Designing an antibody Fv against Enterococcus acylphosphatase

A phenylalanine on a surface loop is the landmark of this site on Enterococcus acylphosphatase. Around it lie a serine in the same loop, a neighbouring loop containing glycines, arginines on the strands, and a helix carrying another arginine and a tyrosine.

The target sequence is: MKMHLNVTGRVQGVGFRYTTYQIAIEIGLTGTVKNEDDGSVTIEAVGTKEQLDEFLEKLNKPKNSFARVDHIQQYEDPSITDFKQFKVVY

The starting antibody Fv is: VH: EVQLVESGGGLVQPGGSLRLSCAASGFTFSSYPMTWVRQAPGKGLEWVSVIFRDGGTSYADSVKGRFTISRHNSKNTLFLQMNSLRAEDTAVYYCARMEDPMGMDVWGQGTTVTVSS VL: DIQMTQSPSSLSASVGDRVTITCRASQSVYNFLNWYQQKPGKAPKLLIFAASNLQTGAPSRFSGSGSGTDFTLTISSLQPEDFATYYCQQGGQNGKITFGQGTKLEIK

All structures and outcomes here are computed predictions, and none has been measured. HC and LC mark the binder's heavy and light chains, each numbered sequentially, and residues of the enzyme are marked as the target's. Each candidate is made from the best design so far, the incumbent, and compared with it.

Do HC P33→L, HC R53→L and LC Q93→S together push affinity up or down? Down, by prediction. In CDR-H2, HC R53 hydrogen-bonds to the backbone of target D37 and rests against target G39, whereas leucine only grazes target Q12. HC L33 gains packing on target G13, and the LC S93 backbone bonds to target S65. The lost arginine contacts may outweigh these gains, but no edit can be singled out.

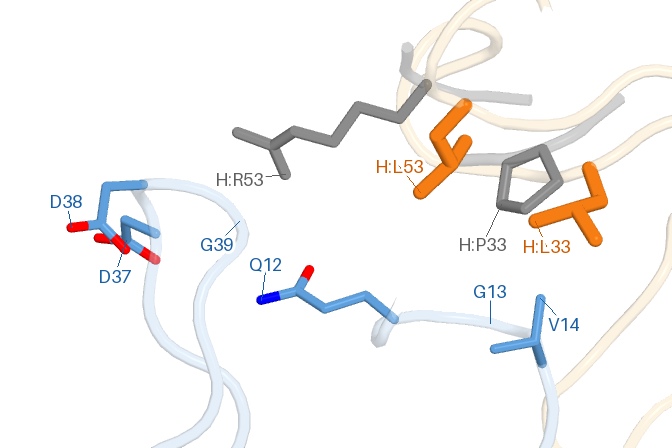
HC R53→L and HC P33→L near target Q12, G13, D37 and G39, with old side chains gray, new ones orange and target residues blue. Only one of the repeated predictions is pictured each time, with dashes for its possible hydrogen bonds; the text counts only contacts that most of the models share.

Should we worry that HC S58→D might wreck binding? No, predicted binding stays about the same. This CDR-H2 serine scarcely reaches target F66, while aspartate packs against it. A small charged group is probably a poor partner for an aromatic ring, and the starting design remains the incumbent.

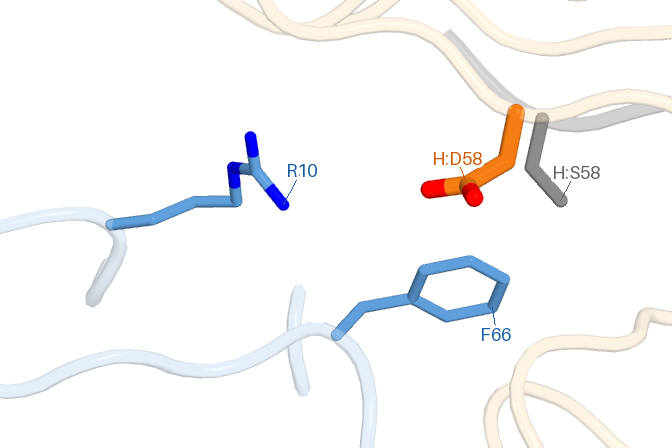
HC S58→D beside target R10 and F66.

Does the HC S58→F candidate hold onto the target as well as before? Yes, and it is predicted to hold better. Where serine made only glancing contact, phenylalanine packs against both target F66 and target R10. An aromatic ring can lie against another ring or along an arginine side chain, which plausibly explains why it helps where aspartate does not. The edit is carried forward.

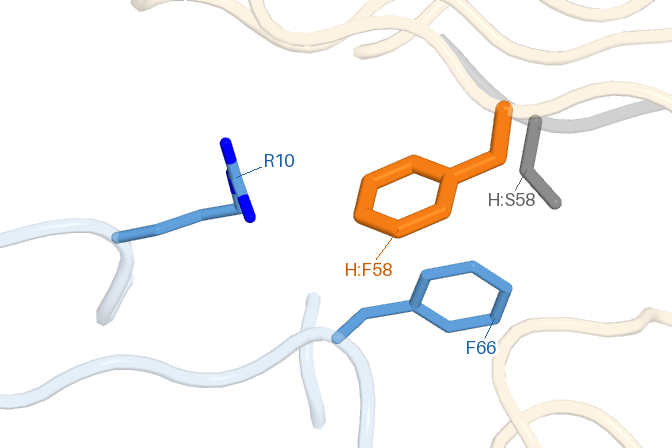
HC S58→F beside target R10 and F66.

Would you expect LC G92→R to destabilise the complex? Yes, the modelled complex is greatly destabilised. This CDR-L3 glycine uses its backbone to hydrogen-bond with target S65. Arginine keeps that bonding, adds a hydrogen bond to target T19 and lies against target K63 and N64, while LC F32 loses its contact with target K63. The contacts alone do not explain so large a drop. Crowding, a positive charge beside the target's lysine, or a backbone shape that needs glycine could each contribute.

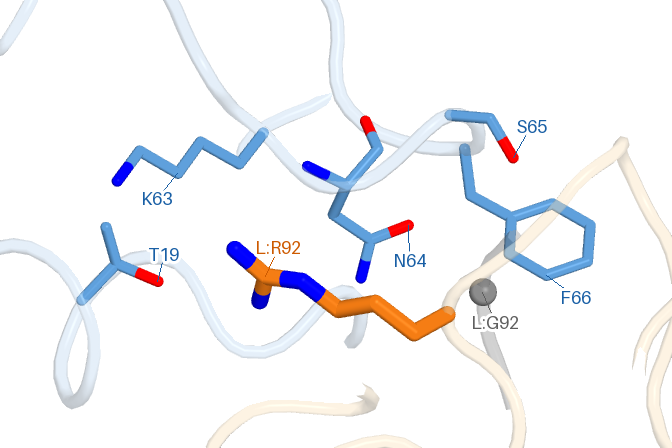
LC G92→R among target T19, K63, N64 and S65.

Which way do HC F52→A, HC D100→L and LC N94→Q move affinity? Far down, the prediction says. HC F52 packs against target R10, V14 and F66, but alanine only brushes the arginine. In CDR-H3, HC D100 forms a salt bridge with target R17 and hydrogen-bonds to the backbone of target V14 and G15. Leucine makes backbone bonds to target G13 and G15 and touches target F66, yet cannot pair with a charge. LC Q94 keeps the backbone bond to target S65. Other contacts shift too, including loss of the bridge from HC D54 to target R68, so the damage may have several sources.

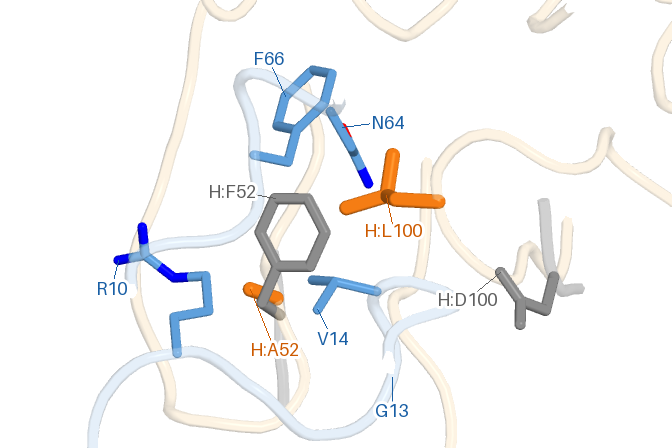
HC D100→L and HC F52→A near target R10, G13, V14 and F66, with the old binder laid onto the new pose.

Is there reason to fear that HC D54→Q harms binding? Yes, binding is predicted to worsen. The CDR-H2 aspartate forms salt bridges with target R10 and R68. Glutamine, polar but uncharged, gives these up and merely skims target G9 and G39. Contacts around target Y18 also shift, but the simplest inference is that these strand arginines favor a negative partner.

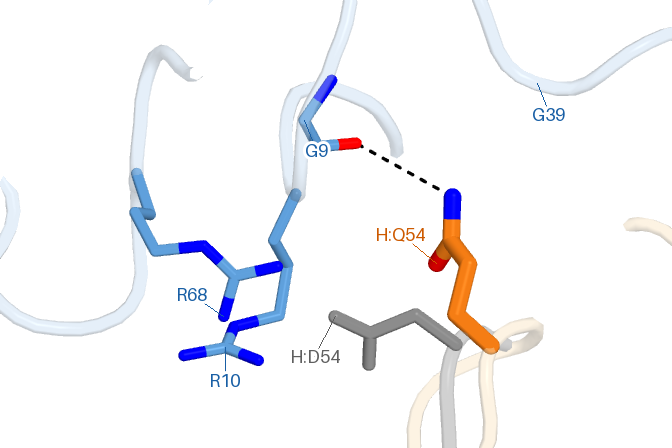
HC D54→Q near target G9, R10, G39 and R68.

With LC F32→L, does the binder keep its grip? No, it is predicted to hold on less well. The CDR-L1 phenylalanine lies against target G15, K63 and N64, spanning both loops of the site. Leucine still meets target G15 and N64 but exchanges target K63 for T19. Both side chains are hydrophobic, so the broad, flat shape of the ring seems to matter.

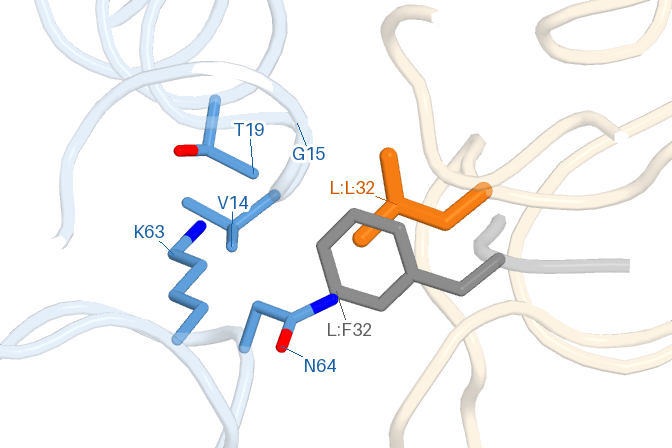
LC F32→L near target G15, T19, K63 and N64.

Would HC D54→W, HC F58→W and HC P101→T together destabilise the complex? Yes, it is predicted to be less stable. HC W54 packs against target R10 and V14 in place of the salt bridges to target R10 and R68. HC W58 keeps target F66 but loses target R10, as does the unedited HC F52. HC T101 rests on target Y18 just as proline does. The result fits the earlier cost of removing the charge at HC 54, although the other edits may share the blame.

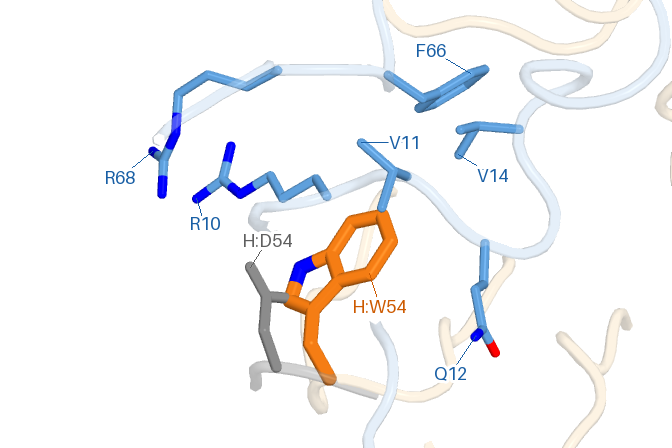
HC D54→W near target R10, V14, F66 and R68.

What is your guess for HC D54→W, HC D100→F and LC G91→M: affinity up or down? Predicted affinity falls steeply. The candidate cannot be placed reliably on the target, so its contacts are unknown. In the incumbent, the edited aspartates pair with target R10, R68 and R17, and the LC G91 backbone bonds to target N64. Removing both charges while adding bulk at every edited position is a plausible cause.

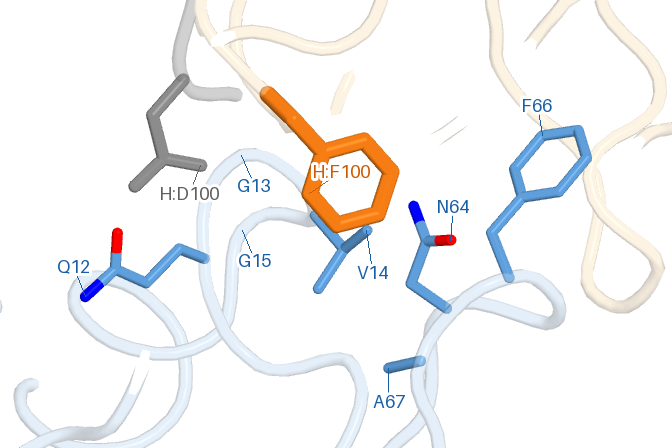
HC D100→F near target G13, V14, G15 and F66, with the candidate laid onto the earlier design's pose.

Should we be concerned that LC G95→M might spoil binding? No, it seems to leave predicted binding alone. The backbone hydrogen bond to target S65 survives, and methionine adds packing against target S65 and F66. This CDR-L3 position evidently has room for a side chain, but the extra contact brings no clear benefit and the edit is not kept.

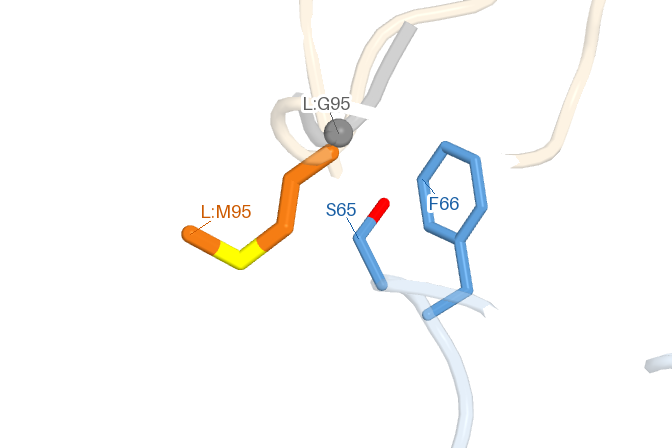
LC G95→M beside target S65 and F66.

Does a candidate with HC F52→M, HC D100→W and LC G95→N hold on as well as the incumbent? No, its predicted hold is weaker. HC M52 retains target R10 and F66 but no longer reaches target V14. HC W100 bonds to the backbone of target G15 and packs against target G15 and Y18, but the salt bridge to target R17 is gone, and HC P101 loses touch with target Y18. LC N95 adds a hydrogen bond to target S65. The heavy-chain losses look the likelier cause, though this candidate does not isolate them.

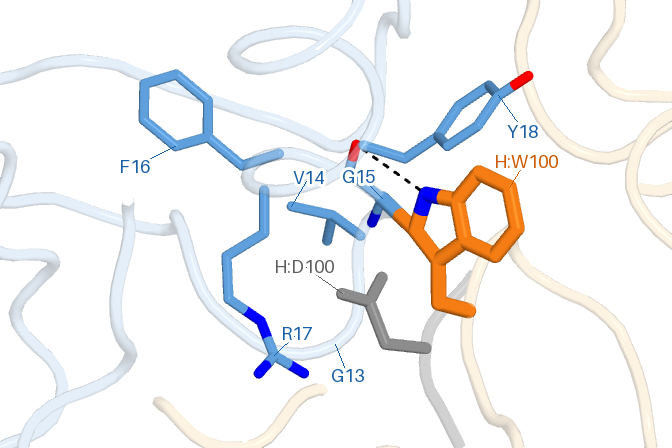
HC D100→W near target G15, R17 and Y18.

Would you expect HC P101→L to make the complex less stable? No, the modelled complex is stabilised. Both proline and leucine at this CDR-H3 position pack against target Y18. Nearby, HC P33 gains packing on target G13 and HC D54 on target R10, while HC D100 trades its bonds to the backbone of target V14 and G15 for one to target G13. Leucine may cover the tyrosine better or let the loop settle differently, and the contacts do not decide between these. The candidate becomes the incumbent.

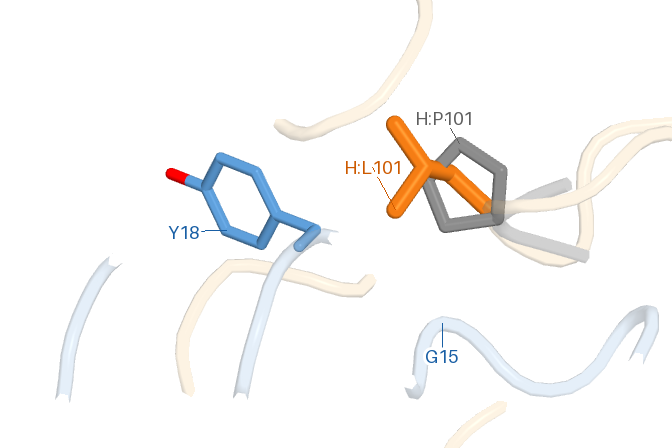
HC P101→L beside target G15 and Y18.

Does HC R53→I raise affinity or lower it? Neither, the prediction suggests. In this incumbent the arginine hydrogen-bonds to target Q12 and the backbone of target D37, while isoleucine simply packs against target Q12. Polar bonds near a surface compete with water, which may be why modest packing can replace them. The incumbent stays.

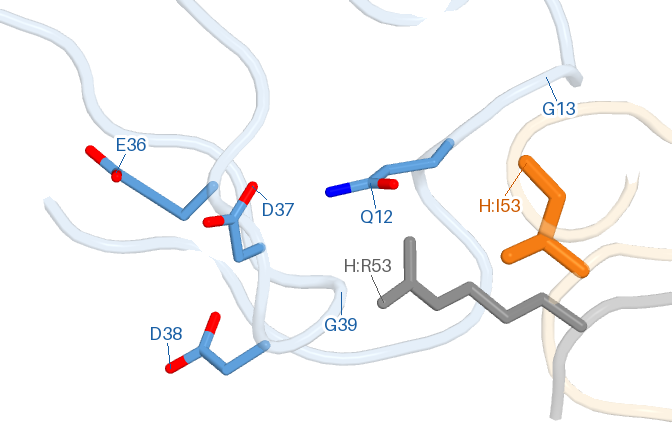
HC R53→I near target Q12, D37 and G39.

Should we worry about binding when HC R53→I comes with LC N31→D and LC G95→N? No, the combination is predicted to enhance it. HC I53 again swaps hydrogen bonds for packing on target Q12. In CDR-L1, LC D31 keeps asparagine's hydrogen bond and packing with target Y18 and adds a bond to target Q22. LC N95 keeps the backbone bond to target S65 and adds side-chain bonding and packing there. Since the isoleucine alone changes little, the light-chain edits probably supply the gain, but their shares cannot be separated. All three edits are carried forward.

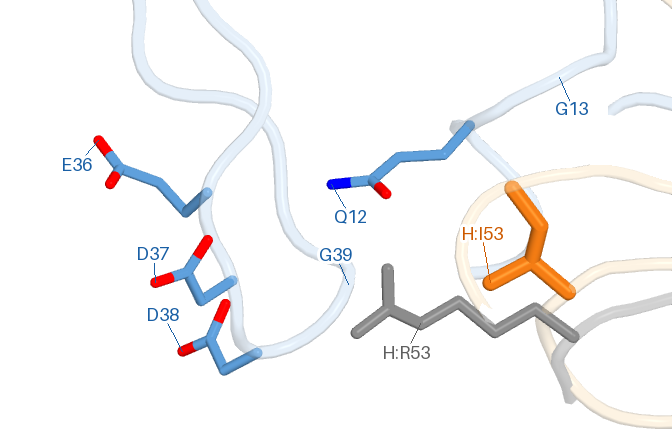
HC R53→I near target Q12, G13 and D37.

Does the HC F52→Y candidate still hold the target as firmly? No, it is predicted to hold far less well. Tyrosine packs against target R10, V14 and F66, the same partners as phenylalanine. Farther off, LC G91 loses its backbone bond to target N64 and LC F32 shifts from target G15 to K63, while HC M102 and LC A50 gain packing. These changes do not clearly account for the size of the loss. The added hydroxyl may fit poorly in a snug, largely nonpolar spot and nudge the whole binder.

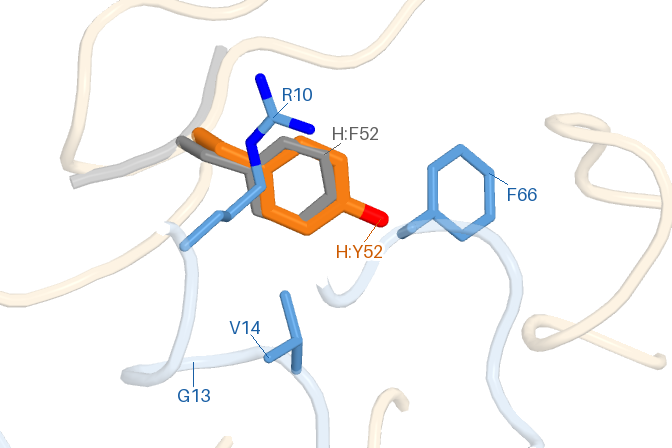
HC F52→Y among target R10, G13, V14 and F66.

Is LC Y30→H likely to destabilise the complex? No, computed stability stays about the same. Tyrosine and histidine both rest against target K63, so either ring appears adequate at this CDR-L1 position. The incumbent keeps its tyrosine.

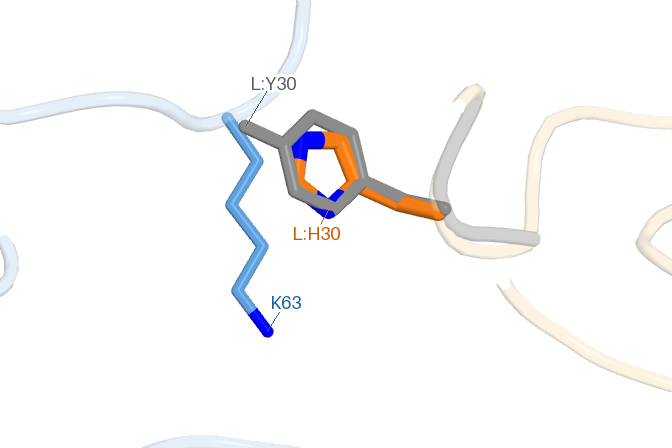
LC Y30→H beside target K63.

In your view, do HC P33→F, HC D100→L and LC G91→N send affinity up or down? Down, and by a large predicted margin. HC F33 extends proline's contact with target G13 to V14, and LC N91 keeps the backbone bond to target N64. HC L100 bonds through its backbone to target G13 instead of G15 and has no salt bridge to target R17, while HC I53 loses target Q12. The missing charge is again a suspect, though the larger side chains at HC 33 and LC 91 may also strain the fit.

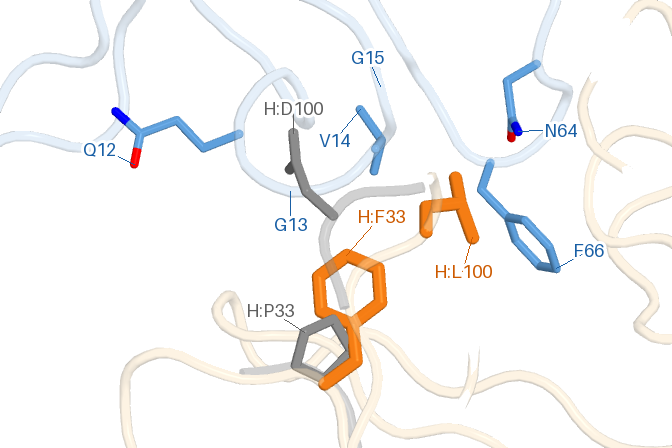
HC D100→L and HC P33→F near target Q12, G13, V14 and G15, with the old binder laid onto the new pose.

The best design overall carries HC R53→I, HC S58→F, HC P101→L, LC N31→D and LC G95→N. It is predicted to bind far better than the start, and its interface is modelled with confidence.

Its sequence is: VH: EVQLVESGGGLVQPGGSLRLSCAASGFTFSSYPMTWVRQAPGKGLEWVSVIFIDGGTFYADSVKGRFTISRHNSKNTLFLQMNSLRAEDTAVYYCARMEDLMGMDVWGQGTTVTVSS VL: DIQMTQSPSSLSASVGDRVTITCRASQSVYDFLNWYQQKPGKAPKLLIFAASNLQTGAPSRFSGSGSGTDFTLTISSLQPEDFATYYCQQGGQNNKITFGQGTKLEIK

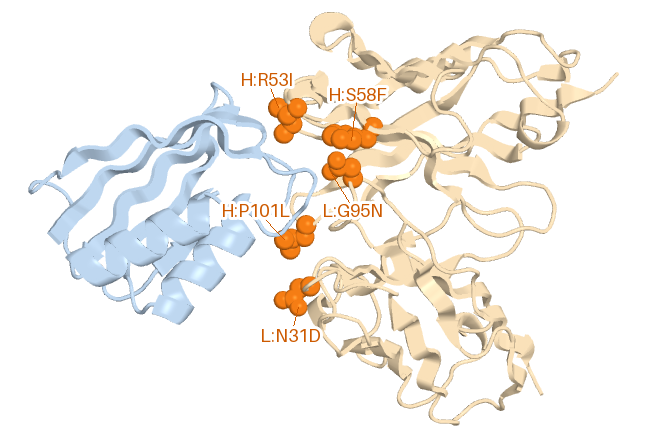
The whole final complex, with the target pale blue, the binder pale orange and side chains that differ from the start shown as orange spheres.

Against this target, the predictions favor a hydrophobic cluster around target F66, built from HC F52, HC F58, HC M102 and LC I97, with the phenylalanines also covering target R10. They favor acidic partners for the target's arginines: HC D54 for target R10 and R68, and HC D100 for target R17. The case for HC D54 includes an isolated edit. Every candidate lacking HC D100 fares worse, but each carries other edits too.

Along the helix, the predictions favor leucine at HC 101 against target Y18. On the light chain they favor phenylalanine at LC 32 between the target's loops, and a CDR-L3 backbone that hydrogen-bonds to target N64 and S65. Short polar side chains at LC 31 and LC 95, reaching target Q22 and S65, are favored as a set with isoleucine at HC 53. HC 53, LC 30 and LC 95 each tolerate some variation.

The changes to avoid are removing the charge at HC 54 or HC 100, replacing HC F52 even with tyrosine, trading the LC F32 ring for leucine, and putting arginine in place of LC G92. Added contacts alone do not make a better predicted binder, and they seem to help only when the new side chain suits the shape and charge of its surroundings.